A tryptophan lies exposed on a strand of the DUF2939 domain-containing protein from Pseudomonas, in a site it shares with histidines, arginines and glutamates. That surface is the target for a 69-residue helical minibinder.

Target sequence: MRRGTLAALGLCVLLAGGAATYAWLKAPYDNAAAWAVAEEFLQLLRDDRMEQAYDLTLKEDGLTGRNLSDFGDLVGRQLCSREPLARVWLHPPQSNGNRLRRWLHDRELDMPSLVARFEGACLISIELRRDGAGRWRVHYFQSTAG

Starting binder: SELEKILKEKEKNVVKNYKRYAKYDDDYDELIDILVSEFKFFLPKPLKGVPDKDIKKYAKKLYKELEGN

Co-folded model of the target and the binder:
Amino acid sequence: MRRGTLAALGLCVLLAGGAATYAWLKAPYDNAAAWAVAEEFLQLLRDDRMEQAYDLTLKEDGLTGRNLSDFGDLVGRQLCSREPLARVWLHPPQSNGNRLRRWLHDRELDMPSLVARFEGACLISIELRRDGAGRWRVHYFQSTAG
Amino acid sequence: SELEKILKEKEKNVVKNYKRYAKYDDDYDELIDILVSEFKFFLPKPLKGVPDKDIKKYAKKLYKELEGN
């Protein structure tokens, strides 16, 4: 194999490796657990399963209500649609690159809170925080309509 | 433009949330995506036909103002 052909192959491998590394850095880190809690919460509300939905809320400094009655009042104000809503975005993004940068700067790897957004007949924003066991729980939710 | 007028009207709320969410992120593309998503949250639903590209153009201008001042 000629030396020029070897050099061209080596450059292609480096470019492909660089592209793969870049794609990995931009890819979202696994956030399925946060999405699952937010989706389960909305599904329970759509099914009128208020006690089960309340069980998914964060009880410390209870922004969702100090009891089931207060929670029900919040739901009445904020649940803008009982139709299914599609995922829109999870804030802040948890890309592999963002987690790597945090690790390199000796910062906490996991975000202390996330906001899951859903869209359909209206928009709902669900703020999630971790409880003492590290599980995602609903801290607050709100809606907006156009 | 009418879009730019509405985006400017919502900008204060967008920036408030952006500063809270951007606290742990310094990737330009991710920061722009946060701004775009916050604008989409505050815009009226009938503007769903607006291309993300147009919102993104405004978000990039806003980002420059926030970081370049």
């Amino acid at each position: 194999m000629r030396r020029g052909t070897l050099a061209a192959l080596g450059l292609c491998v480096l470019l492909a490796g660089g592209a793969a590394t870049y794609a990995w850095l931009k890819a979202p880190y696994d956030n399925a657990a946060a999405w699952a809690v937010a989706e389960e919460f909305l599904q329970l509300l759509r099914d009128d399963r208020m006690e089960q939905a309340y069980d998914l809320t964060l009880k410390e400094d209870g922004l969702t209500g100090r009891n089931l009655s207060d929670f029900g009042d919040l739901v009445g104000r904020q649940l803008c649609s009982r139709e299914p809503l599609a995922r829109v975005w999870l804030h802040p993004p948890q890309s592999n690159g963002n987690r790597l940068r945090r690790w390199l700067h000796d910062r906490e790897l996991d975000m202390p809170s996330l906001v899951a957004r859903f869209e359909g007949a209206c928009l709902i924003s669900i703020e999630l925080r971790r409880d003492g066991a590290g599980r995602w729980r609903v801290h607050y939710f709100q809606s907006t309509a156009g | 433009s009418e879009l730019e007028k509405i985006l400017k009207e919502k900008e204060k709320n967008v920036v408030k949330n952006y500063k809270r969410y951007a606290k742990y992120d310094d990737d330009y593309d991710e920061l722009i995506d946060i701004l775009v998503s916050e604008f989409k949250f505050f815009l009226p639903k009938p503007l769903k036909g607006v291309p993300d590209k147009d919102i993104k153009k405004y978000a990039k201008k806003l980002y420059k103002e926030l970081e370049g001042n």

All structures and outcomes here come from computation, and none has been measured in the lab. Each candidate is made from the template, meaning the best design so far, and compared with it. Edits are always to the binder, and target residues are marked as such.

What does D33L, in the binder's second helix, do?

Result: The edit is predicted to be tolerated, and the template stays. The aspartate rests against target W89, whereas the leucine only grazes target P93, so the added hydrophobic surface seems to find little to cover.

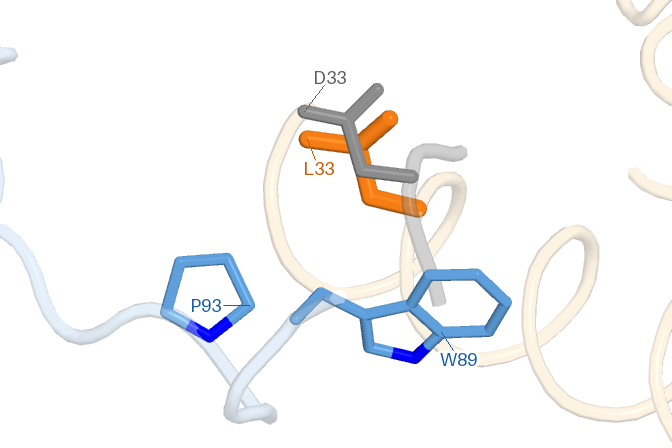
D33L is shown beside target W89 and P93, with the old side chain in gray, the new one in orange and target residues in blue. Each close-up shows one of several predicted models, with close polar atoms joined by dashes; the text goes by what most predictions agree on, which may be fewer bonds.

How about Y21R, in the first helix?

Result: This candidate comes out far ahead in the prediction and becomes the template. The tyrosine lies against target H91 and V115. Arginine keeps the valine contact and hydrogen bonds to the histidine, including its backbone, despite the like charge of target R117 nearby.

The whole binder also shifts. Its N17 gains a hydrogen bond to target Q142 and its R20 settles against target E127 and H139, while its D26 and D29 lose salt bridges. The benefit may reflect both the new bonds and the new seating.

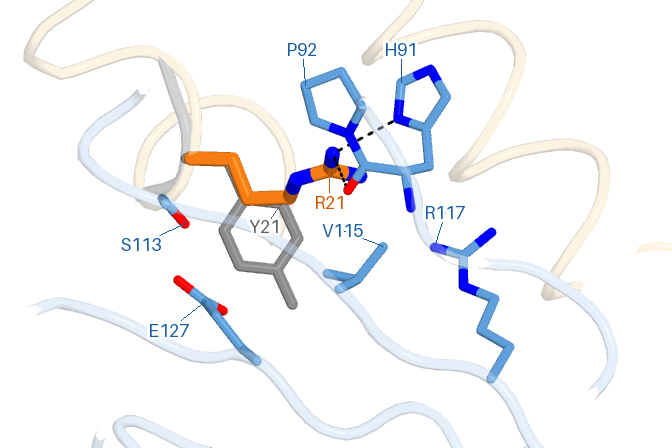
Y21R is shown near target H91, V115 and R117, with the old binder laid onto the new pose.

What happens with N17E/D25P?

Result: The pair is predicted to weaken binding sharply and is dropped. In the template, N17 bonds to target Q142 and the loop residue D25 brushes target M111. The candidate cannot be placed reliably on the target, so there are no new contacts to read, and neither edit can be blamed alone.

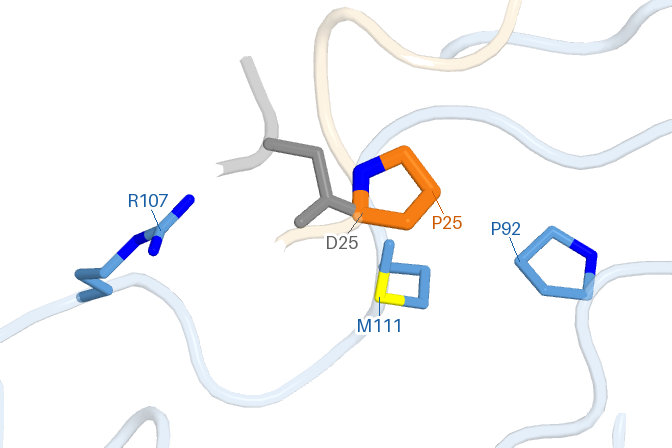
D25P is shown with target P92, R107 and M111.

How does K48M, in the loop after the second helix, fare?

Result: It is expected to reduce affinity, so lysine stays. The lysine makes only glancing contact with target L123, and methionine holds no lasting contact. Losing a positive charge near target E119 could matter, though the contacts alone explain little.

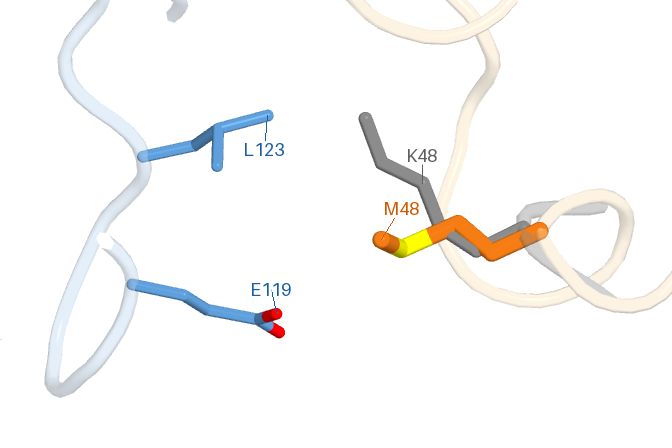
K48M appears alongside target E119 and L123.

What about N17Y/R20F, which puts aromatic rings on the first helix?

Result: The candidate falls far behind in the prediction and is set aside. It has no trustworthy modelled pose. The edits remove both the asparagine that bonds to target Q142 and an arginine that pairs with target E127 while lying against target H139 and Y140. Either loss could be responsible, as could the added bulk.

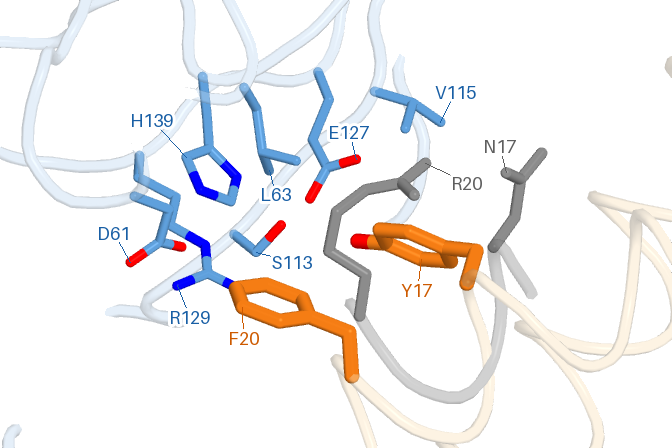
N17Y/R20F is laid onto the earlier design's pose, near target L63, E127, R129 and H139.

What follows from F41H, in the second helix?

Result: This edit is predicted to be severely damaging and is not kept. Phenylalanine nestles among target R117, L123, S125, Q142, S143 and T144. Histidine adds a hydrogen bond to target S125 but loses touch with target R117 and L123, and binder S37 and E38 lose their bonds to that arginine too. The patch appears to prefer a large nonpolar ring, even though much of its lining is polar.

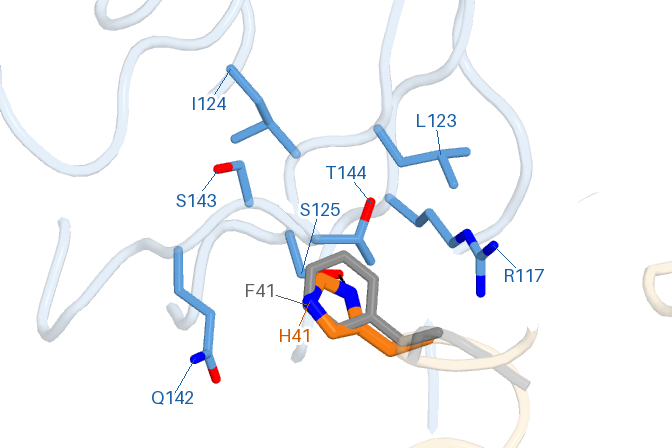
F41H sits among target R117, L123, S125, Q142 and T144.

How does E38D, on the same helix, compare?

Result: The prediction puts it behind the template, which stands. Both acids form a salt bridge with target R117, so the contacts offer no clear explanation. Glutamate's extra carbon may allow a more comfortable geometry.

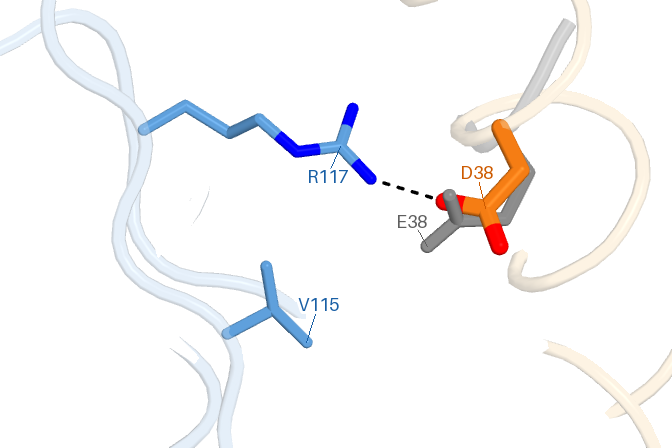
E38D is drawn with target V115 and R117.

What does D33S/F41M bring?

Result: Weaker binding is predicted, and neither edit is retained. Serine gains a hydrogen bond to target H91. Methionine still reaches target R117, L123, S125 and T144, but gives up target Q142 and S143. A flexible chain plausibly covers this patch less well than a ring, although its effect is not isolated here.

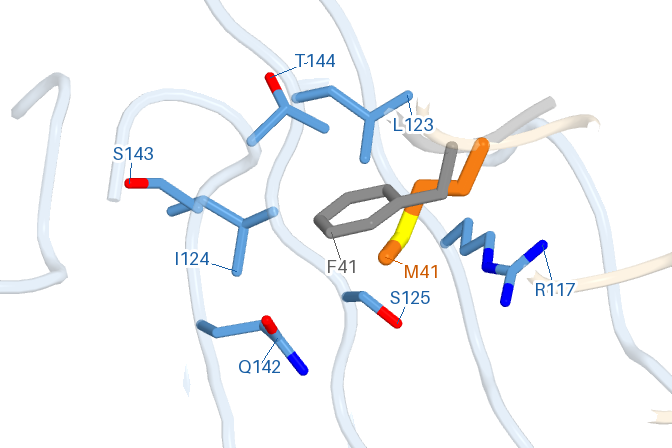
F41M is shown amid target R117, L123, S125, Q142, S143 and T144.

And N17I, back in the first helix?

Result: Affinity is expected to drop, so asparagine remains. Isoleucine still touches target Q142, but its side chain cannot hydrogen bond. This suggests that the glutamine is better served by a polar partner.

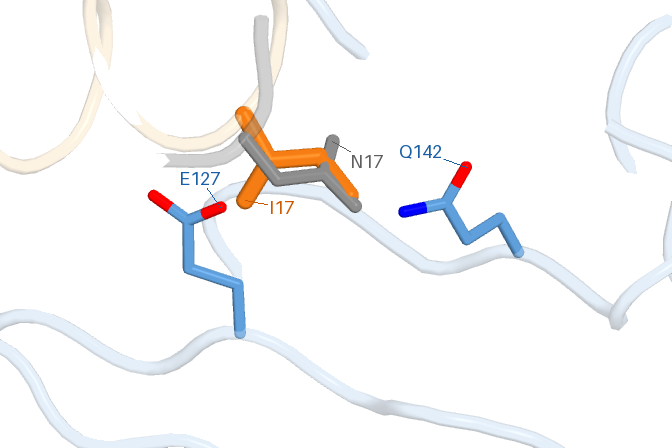
N17I appears with target E127 and Q142.

What is the effect of D27S, in the loop between the first two helices?

Result: The candidate comes out about level in the prediction, leaving the template unchanged. A salt bridge with target R101 gives way to a faint contact with target R107. Meanwhile, binder E30 switches its own salt bridge from target R101 to R107, which may offset the loss.

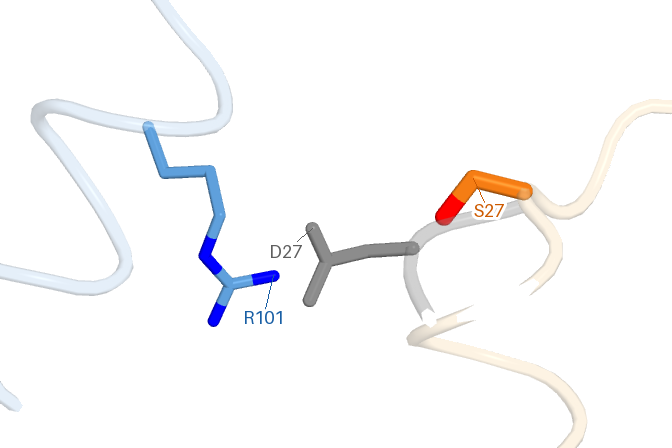
D27S is shown next to target R101.

How does the loop after the second helix take K45P?

Result: Proline is predicted to be tolerated, though it is not adopted. The lysine only skims target E119 and the proline makes no persistent contact, so there is apparently little to lose.

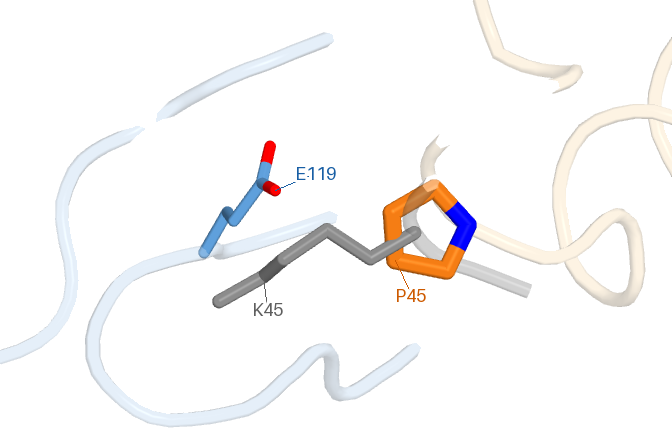
K45P is drawn beside target E119.

What about E38D/K61E?

Result: Together they are predicted to weaken binding, and both are discarded. Position 61, in the third helix, has no stable target contact with either side chain. Aspartate 38 keeps the bridge to target R117, while binder R20 loses packing against target E127 and H139. The outcome resembles that of E38D alone, so K61E need not be involved.

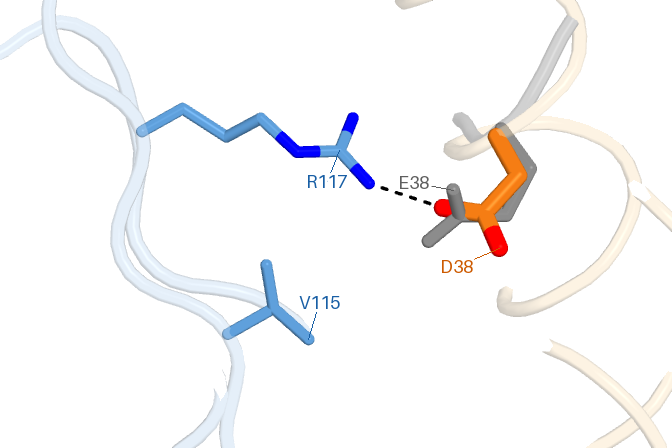
E38D is seen near target V115 and R117.

Where does S37D/K48R land?

Result: The pair is expected to enhance affinity, and this candidate becomes the template. Serine 37 touches target H91 and has a backbone hydrogen bond with target R117. Aspartate keeps the histidine contact, forms a salt bridge with the arginine and hydrogen bonds to target W89.

At position 48, arginine replaces the lysine's marginal contact by lying along target W89 and L123 and pairing with target E119. Binder D25 and E30 also gain bridges to target R107. Each edit meets an opposite charge, so either or both could account for the gain.

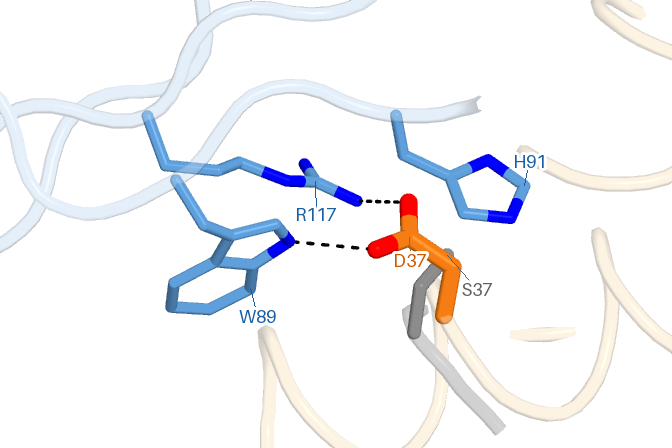
S37D is shown with target W89, H91 and R117.

What comes of D37T/F41I?

Result: A large loss of affinity is predicted, and the template holds. Threonine hydrogen bonds to target H91 but has no charge to offer target R117. Isoleucine contacts target W89, R117 and T144, leaving target L123, S125, Q142 and S143 without the ring's cover. Both losses may contribute, and beta-branched residues like these also tend to suit helices poorly.

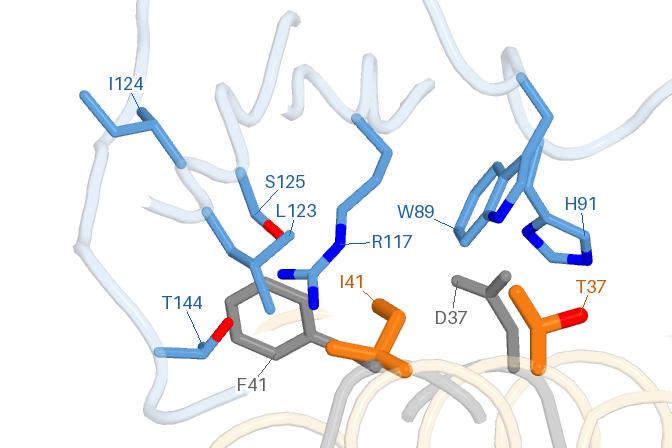
D37T/F41I appears among target W89, H91, R117, L123, S125 and T144.

How does D26E/D37T do?

Result: It comes out behind in the prediction and goes no further. The salt bridge from position 26 to target R107 fades to a light touch, although binder D27 picks one up. Threonine again forfeits the bridge to target R117, a plausible cause that the paired edits cannot confirm.

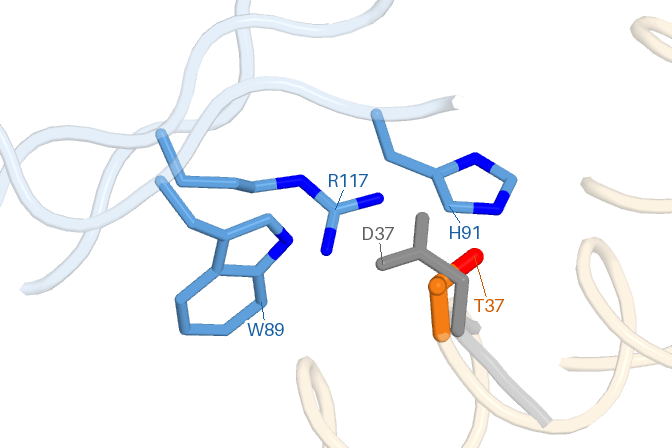
D37T is drawn near target W89, H91 and R117.

What does D27Y/D37S change?

Result: This combination is predicted to be damaging and is left out. Tyrosine spreads over target R101, H105 and R107, where aspartate touches only the last. Serine hydrogen bonds to target R117 but cannot form a salt bridge. Every candidate that gives up D37 trails the template, which points to the value of its charge, though each carries another edit as well.

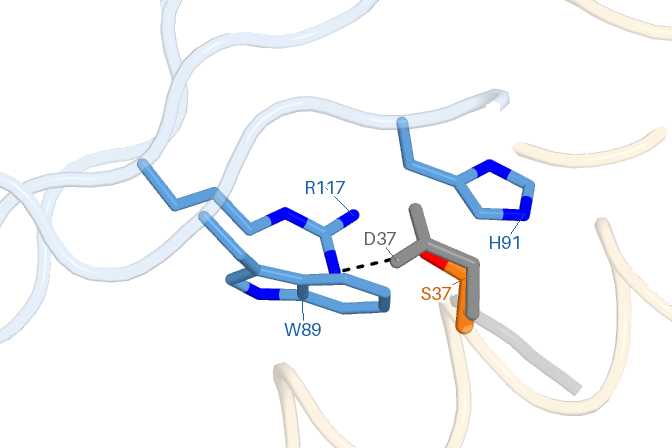
D37S sits beside target W89, H91 and R117.

What happens with the loop edit D25A?

Result: The prediction is essentially unchanged, and the template is kept. Alanine loses the salt bridge to target R107, while neighbouring binder D26 comes to rest against that arginine and bridges to target R102. The loop's acids seem able to cover for one another.

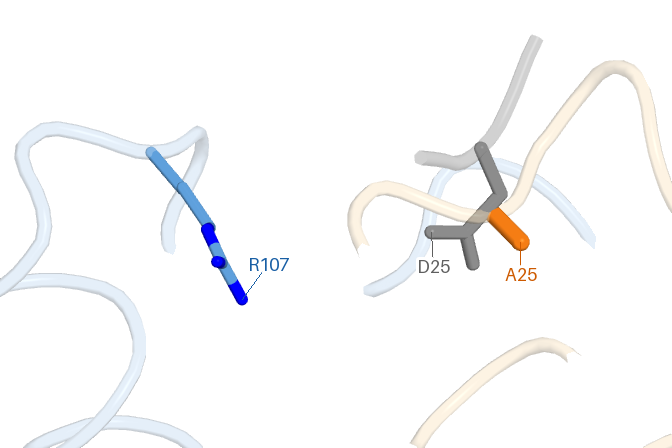
D25A is shown with target R107.

The best design overall carries Y21R/S37D/K48R. It comes out far ahead of the start in the prediction, with a confidently modelled interface.

Final binder: SELEKILKEKEKNVVKNYKRRAKYDDDYDELIDILVDEFKFFLPKPLRGVPDKDIKKYAKKLYKELEGN

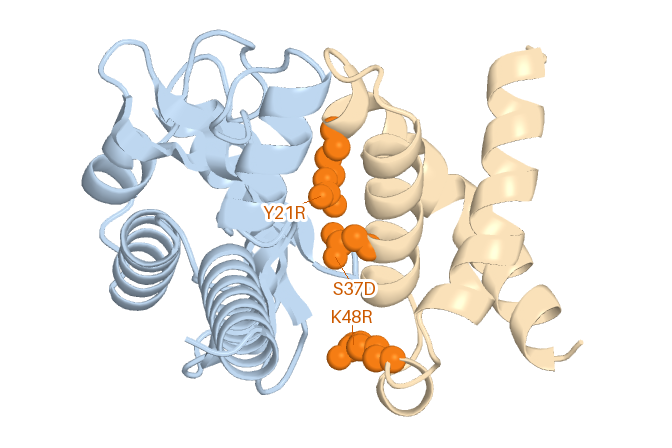
The final complex has the target in pale blue and the binder in pale orange, with side chains that differ from the start as orange spheres.

So what does this target want from a binder? On the second helix, the predictions favor phenylalanine at 41, covering the patch around target L123, S125 and Q142, with aspartate at 37 and glutamate at 38 pairing with target R117. On the first helix, they favor arginine at 21 to hydrogen bond with target H91 and asparagine at 17 to do the same with target Q142. Arginines at 20 and 48 meet target E127 and E119, although the evidence for R20, D37 and R48 comes from paired edits.

The predictions argue against replacing the ring at 41 with a polar or non-aromatic side chain, shortening the acid at 38, neutralizing 37, or putting hydrophobic residues at 17 or 48. Positions 25, 27, 33 and 45 look more forgiving, at least for the single edits tried there.